The starting design is a 115-residue nanobody that sits against its target, a toxin, using both its CDR loops and one face of its framework. All structures and binding outcomes described here are computed, not measured.

Target sequence: MLDGNDPMAHPRIHERHPEIEDGDVLAAWRSALLSASRMDGAGSWITVGVDGRGRLLEMVSVRNRGGRWLVYHAMTPPSRKTMNELKPAGRKP

Starting design: QLQLVESGGGLVQAGGSMRLSCAASRNVDYYYTGWHRQAPGKQRELVAKIYNGRTDYADSVKGRFTISRDNTKNTVYLQMNSLKVEDTAVYYCAALPWSGTELYWGQGTQVTVSS

The predicted pose of the binder on its target:
Amino acid sequence: MLDGNDPMAHPRIHERHPEIEDGDVLAAWRSALLSASRMDGAGSWITVGVDGRGRLLEMVSVRNRGGRWLVYHAMTPPSRKTMNELKPAGRKP
Amino acid sequence: QLQLVESGGGLVQAGGSMRLSCAASRNVDYYYTGWHRQAPGKQRELVAKIYNGRTDYADSVKGRFTISRDNTKNTVYLQMNSLKVEDTAVYYCAALPWSGTELYWGQGTQVTVSS
């Protein structure tokens, strides 16, 4: 699902989360651990990856008209909701 | 509370083999277990992962490295064959428990591949 093209990181990520730079988003994207298509009708994806500093980032992205990914939300650590979304259906704790 | 301890690193000649171990302090189910590495001056990168019964590898190690898990010993392994100088790095194991939102890391084990 994640391809070799680098995503764009929306500027509001750093504005809301000063501890997250664009480069951290790119690194976490390249080292994605878990991802899933969301059930939101917008074609968005939720991804959890590890940035170059070893932090676990949650990222939400959409594919823009040019076919490039736009990451428009990121935070660290990931929320519990995000981690639950990434669980395979039917797996017990 | 989860503690991960890597072992098995050291010095090895190019072309050689080495097996890393990562022992976990708790017997819990994990969504993710994996190995990452960080060479001096570089960012930490994924090497190999186990997720939902699947394994996956960075392109640079495919065919040379194998990740495996022994649930009875609560241990994850990385078998590294045909080692290259560019594999030199500190190797970290990582784990994400079923009920957690935090990725747990070991302290790392140094792997040095000499030509």

Residues are numbered sequentially along each chain, not by an antibody scheme. The binder's framework residues H36, Q43, R44 and W105 meet the target's strand residues V50, G52 and G54. CDR1 and CDR2 cover target L33 and L34, while CDR3 reaches target L56, the helix bearing R80 and M83, and the tail from K87 onward.

## Variant 1: N52→S

What does shortening asparagine to serine in CDR2 do?

Result: Predicted binding is essentially unchanged. N52 rests against target P88, whereas serine only grazes R91, so that contact seems dispensable. The starting sequence remains the working design.

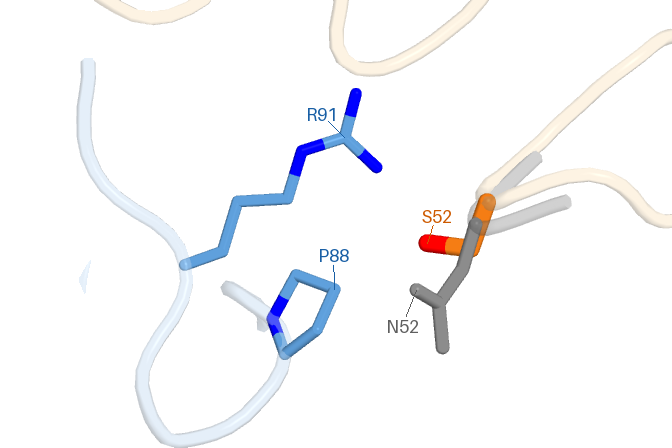
N52→S near target P88 and R91, with the old side chain gray, the new one orange and target residues blue. Dashes in these pictures mark polar contacts in a single prediction; some don't hold up in repeat predictions, and the text doesn't count them.

## Variant 2: L96→I/W98→Y/E102→K

How do these three CDR3 substitutions fare together?

Result: Predicted affinity increases, and all three enter the working design. Y98 keeps tryptophan's packing and backbone hydrogen bond with target K87 but lies against R91 instead of K92 and P93. I96 only brushes target L34 and M83, where leucine packed against L56 and M83. Position 102 has no steady contact before or after. No single substitution can take the credit.

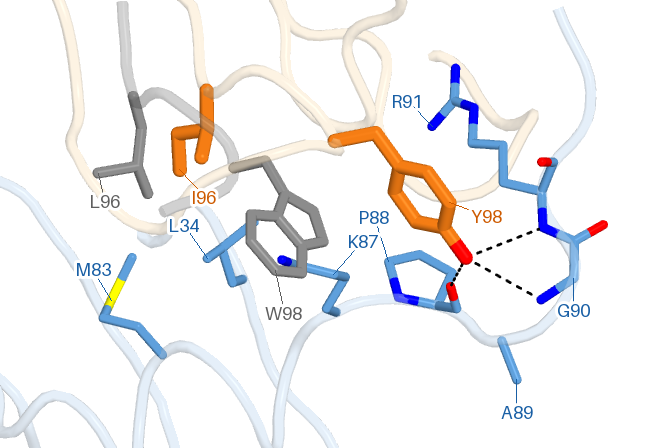
W98→Y and L96→I with target L34, M83 and K87 through R91.

## Variant 3: Y32→F/Y98→Q/G100→R

What if CDR1 loses a hydroxyl while CDR3 takes on glutamine and arginine?

Result: Predicted binding is reduced. F32 keeps target L33 but loses L34, and R100 finds no stable partner. Q98 gives up target R91 and the backbone hydrogen bond to K87. Any of these changes could contribute.

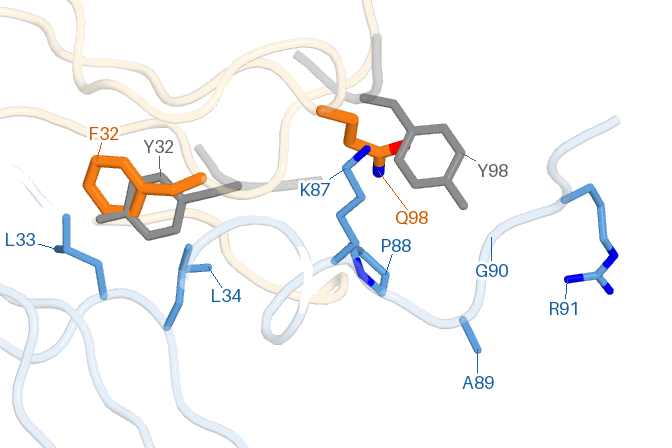
Y98→Q and Y32→F with target L33, L34 and K87 through R91.

## Variant 4: L103→F

What happens when this CDR3 leucine becomes aromatic?

Result: There is a large predicted loss. L103 nestles against target L33 and L56, and with phenylalanine the binder cannot be placed reliably. The rigid, larger ring may not fit this hydrophobic patch.

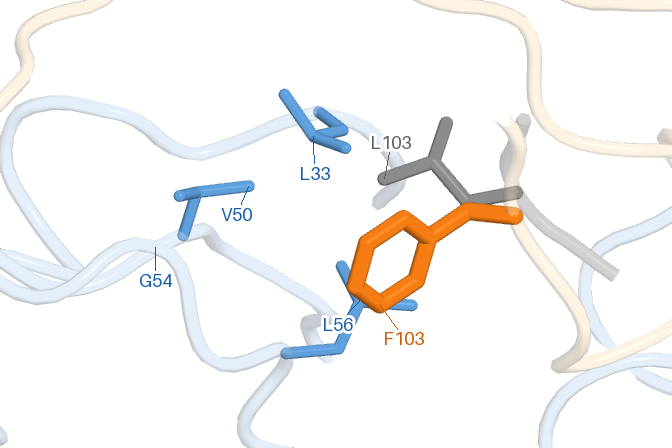
L103→F laid onto the earlier design's pose, with target L33, V50, G54 and L56.

## Variant 5: Y32→R

How does a positive charge at this CDR1 position behave?

Result: Predicted affinity stays about level, and tyrosine is retained. Arginine holds target L34 but not L33, and the pose shifts. Binder Y31 loses its contacts while CDR3 gains others with target L56 and R80, so the changes may cancel.

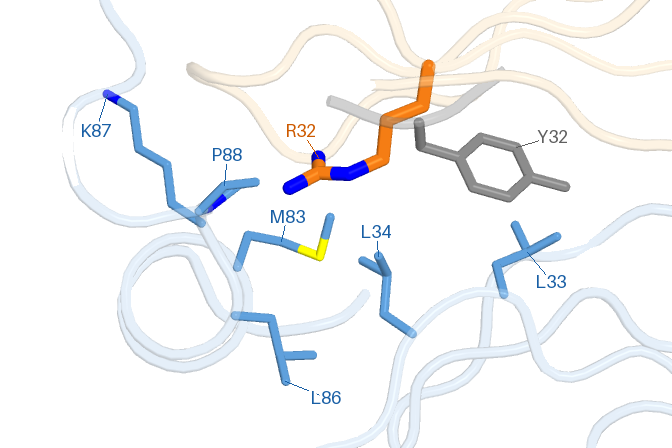
Y32→R with target L33, L34, M83 and L86 through P88.

## Variant 6: G100→W

What comes of replacing a CDR3 glycine with the largest side chain?

Result: Predicted binding is little changed, so glycine stays. G100 lightly touches target K87, while tryptophan makes no lasting contact. Binder Y98 loses its hydrogen bond to K87, perhaps offset as binder Y31 trades contact with target L34 for a bond to the M83 backbone.

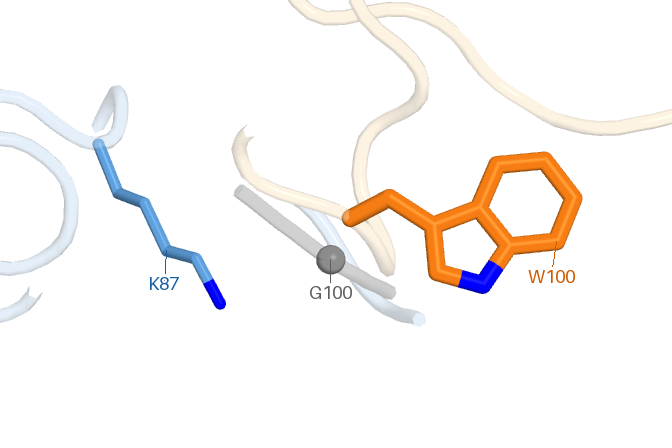
G100→W beside target K87.

## Variant 7: Y31→V/Y51→E/T101→V

What does one substitution in each CDR add up to?

Result: Predicted affinity decreases. V31 and E51 still meet target L34, but the tyrosines' contacts with K87 and P88 disappear, along with a hydrogen bond to the L86 backbone. V101 meets target M83 as threonine did. A looser hold on the tail is a plausible cause, though the substitutions are not separated.

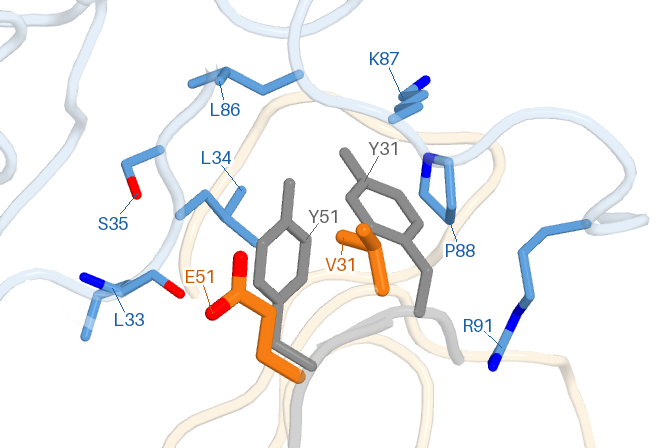
Y31→V and Y51→E with target L33 through S35, L86 through P88, and R91.

## Variant 8: R54→S

Does removing a positive charge from CDR2 matter?

Result: Predicted binding is about the same. Neither arginine nor serine at binder position 54 engages the target steadily, which fits the outcome. The working design keeps arginine.

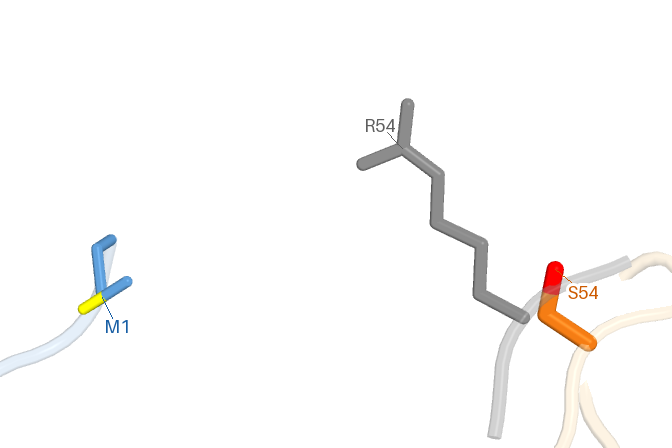
R54→S with target M1.

## Variant 9: Y98→E

What does an acidic side chain do at this CDR3 position?

Result: It is predicted to impair binding. Glutamate forms a salt bridge with target R91 but loses tyrosine's packing and backbone hydrogen bond with K87. The charge pair apparently does not compensate, even with new CDR3 contacts to target L56 and R80.

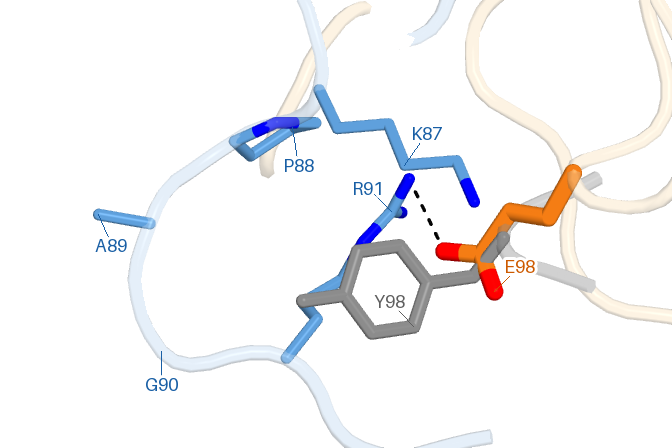
Y98→E beside target K87 through R91.

## Variant 10: G100→Y

How does tyrosine fare in place of the CDR3 glycine?

Result: Predicted binding is reduced. Glycine's light touch on target K87 goes, tyrosine finds no steady partner, and the binder shifts. Despite some new CDR contacts, framework H36 and Q43 come away from target V50 and G52. Bulk alone is an unlikely explanation, since tryptophan is tolerated here.

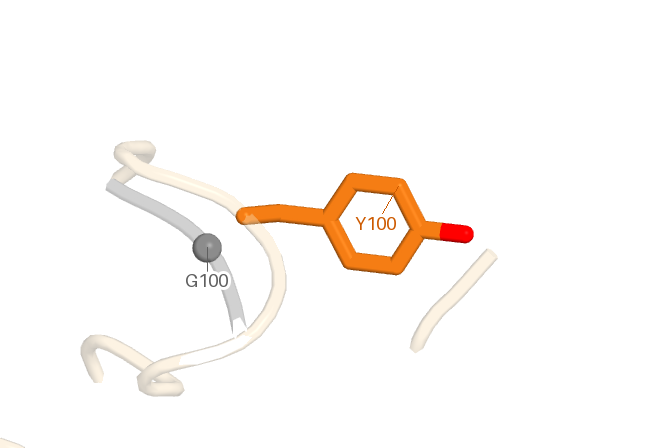
G100→Y, with the old binder laid onto the new pose.

## Variant 11: G100→E

And what about glutamate at the same position?

Result: The outcome is a predicted loss. Glutamate skims target M83 rather than K87. Binder Y51 loses target P88 and binder Y98 its bond to K87, although binder Y31 gains contacts on the helix. That K87 bond also disappears with G100→W, so it cannot be the whole explanation.

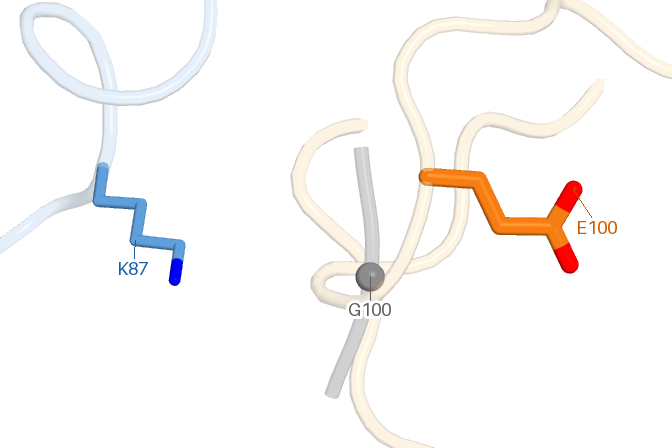
G100→E beside target K87.

## Variant 12: Y31→T

What happens when a CDR1 tyrosine shrinks to threonine?

Result: Predicted binding is improved, and T31 joins the working design. Threonine keeps target L34 and P88 but no longer reaches K87, and framework contacts with target V50 and G52 also drop away. The contacts do not explain this gain.

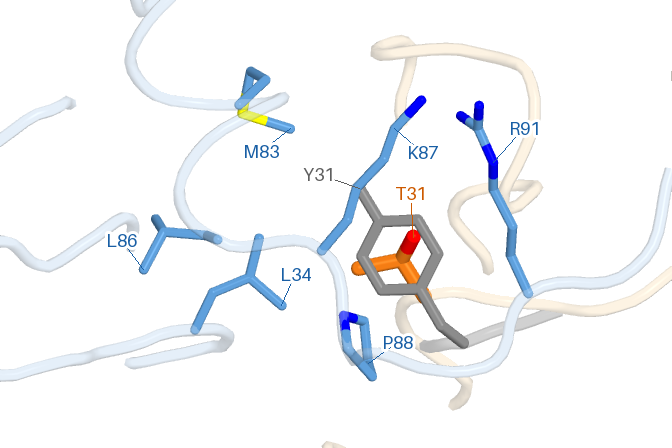
Y31→T with target L34, M83, L86 through P88, and R91.

## Variant 13: Y32→I

What if the neighboring tyrosine becomes isoleucine?

Result: Predicted affinity increases, and I32 is carried forward. Like tyrosine, it lies against target L33 and L34. Binder H36 regains target V50, binder R44 recovers its backbone bond with G52, and binder L46 takes over from L103 against target L33. A compact hydrophobic side chain may suit the two leucines while letting the framework settle.

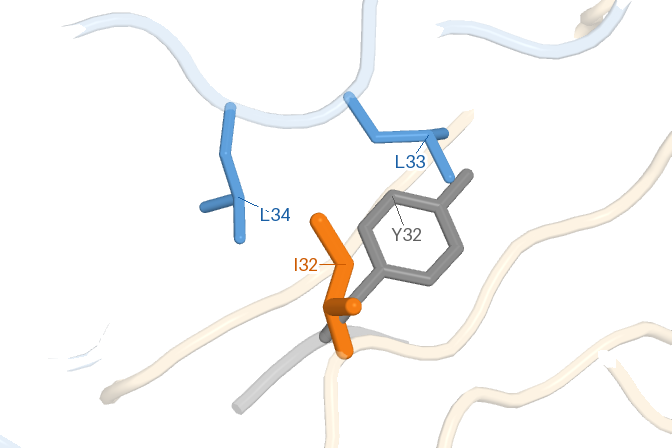
Y32→I with target L33 and L34.

## Variant 14: T101→M

How does a longer, nonpolar side chain fare at this CDR3 position?

Result: Methionine is predicted to impair binding. Threonine sits against target R80 and M83, while methionine keeps M83 and exchanges R80 for K87. The short, polar threonine may fit better beside the helix.

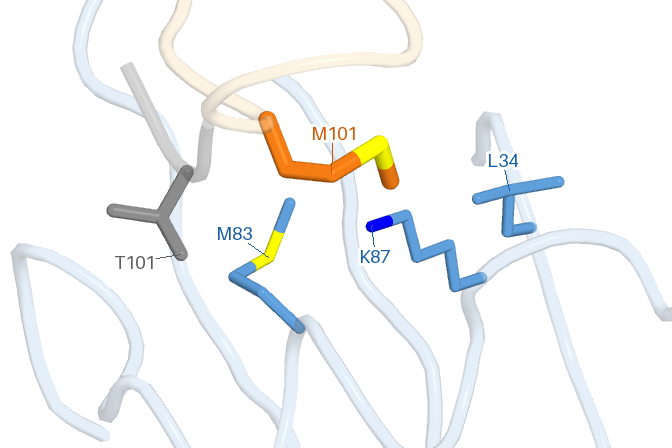
T101→M with target L34, M83 and K87, the old binder laid onto the new pose.

## Variant 15: Y98→S

What does trimming this CDR3 tyrosine to serine do?

Result: Predicted binding is essentially unchanged, and Y98 stays. Serine gives up packing against target K87, G90 and R91 yet preserves the backbone hydrogen bond to K87. Set beside Y98→E, this suggests that the backbone's placement matters more than the ring.

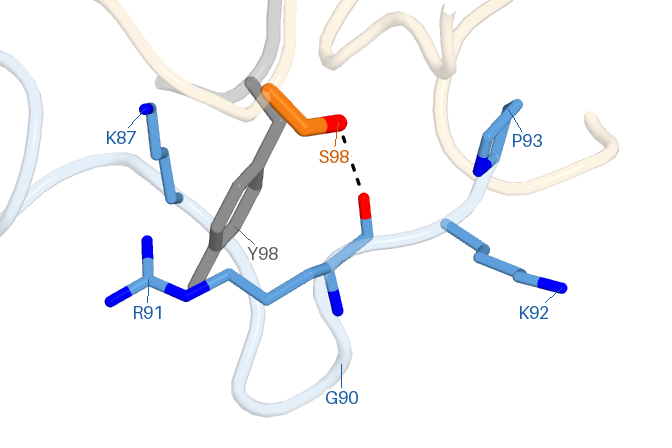
Y98→S with target K87 and G90 through P93.

## Variant 16: Y30→H/Y98→W/T101→E

What follows from histidine in CDR1 combined with tryptophan and glutamate in CDR3?

Result: Predicted affinity decreases. H30 loses target R91, W98 retains only a glancing contact with K87, and E101 just reaches R80. Binder I96 also comes off target M83. Contacts thin at every substituted site, so the loss cannot be assigned to one.

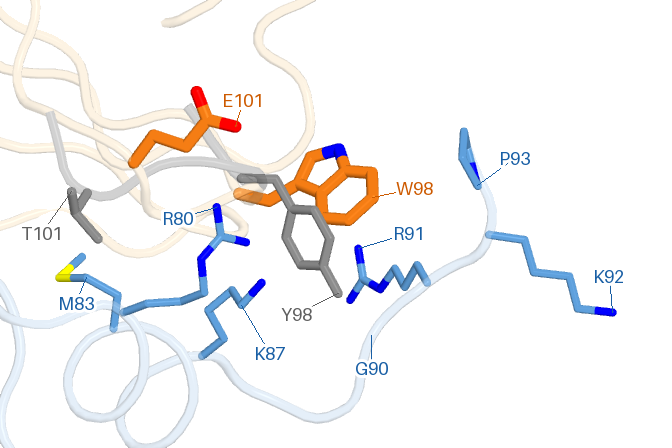
Y98→W and T101→E with target R80, M83, K87 and G90 through P93.

## The final design

The best design is variant 13, which carries Y31→T/Y32→I/L96→I/W98→Y/E102→K. It shows a large predicted gain over the start, and its interface is modelled with confidence.

Final sequence: QLQLVESGGGLVQAGGSMRLSCAASRNVDYTITGWHRQAPGKQRELVAKIYNGRTDYADSVKGRFTISRDNTKNTVYLQMNSLKVEDTAVYYCAAIPYSGTKLYWGQGTQVTVSS

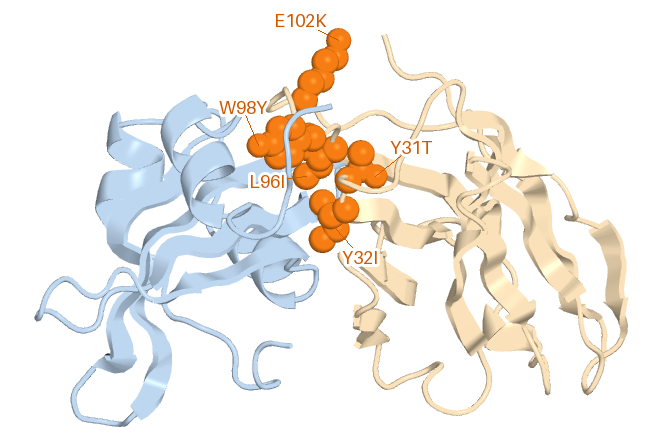
The final complex, with the target pale blue, the binder pale orange and side chains that differ from the start as orange spheres.

## What this target wants from a binder

The predictions favor hydrophobic cover for target L33, L34, V50 and L56, supplied largely by binder I32, L46, Y51, I96, L103 and W105. Around that patch, binder R44, K49 and W105 hydrogen-bond to the target's backbone. In CDR1, threonine at 31 and isoleucine at 32 are each favored over tyrosine, although T31 has no steady contact in the final model.

In CDR3, the favored arrangement has backbone hydrogen bonds from P97 and Y98 to target K87 and from S99 to target R80, with T101 against the helix. Binder position 98 accepts tyrosine or serine, and glycine is unbeaten at 100.

The predictions argue most strongly against phenylalanine at binder position 103, and also against glutamate at 98 or 100, tyrosine at 100 and methionine at 101.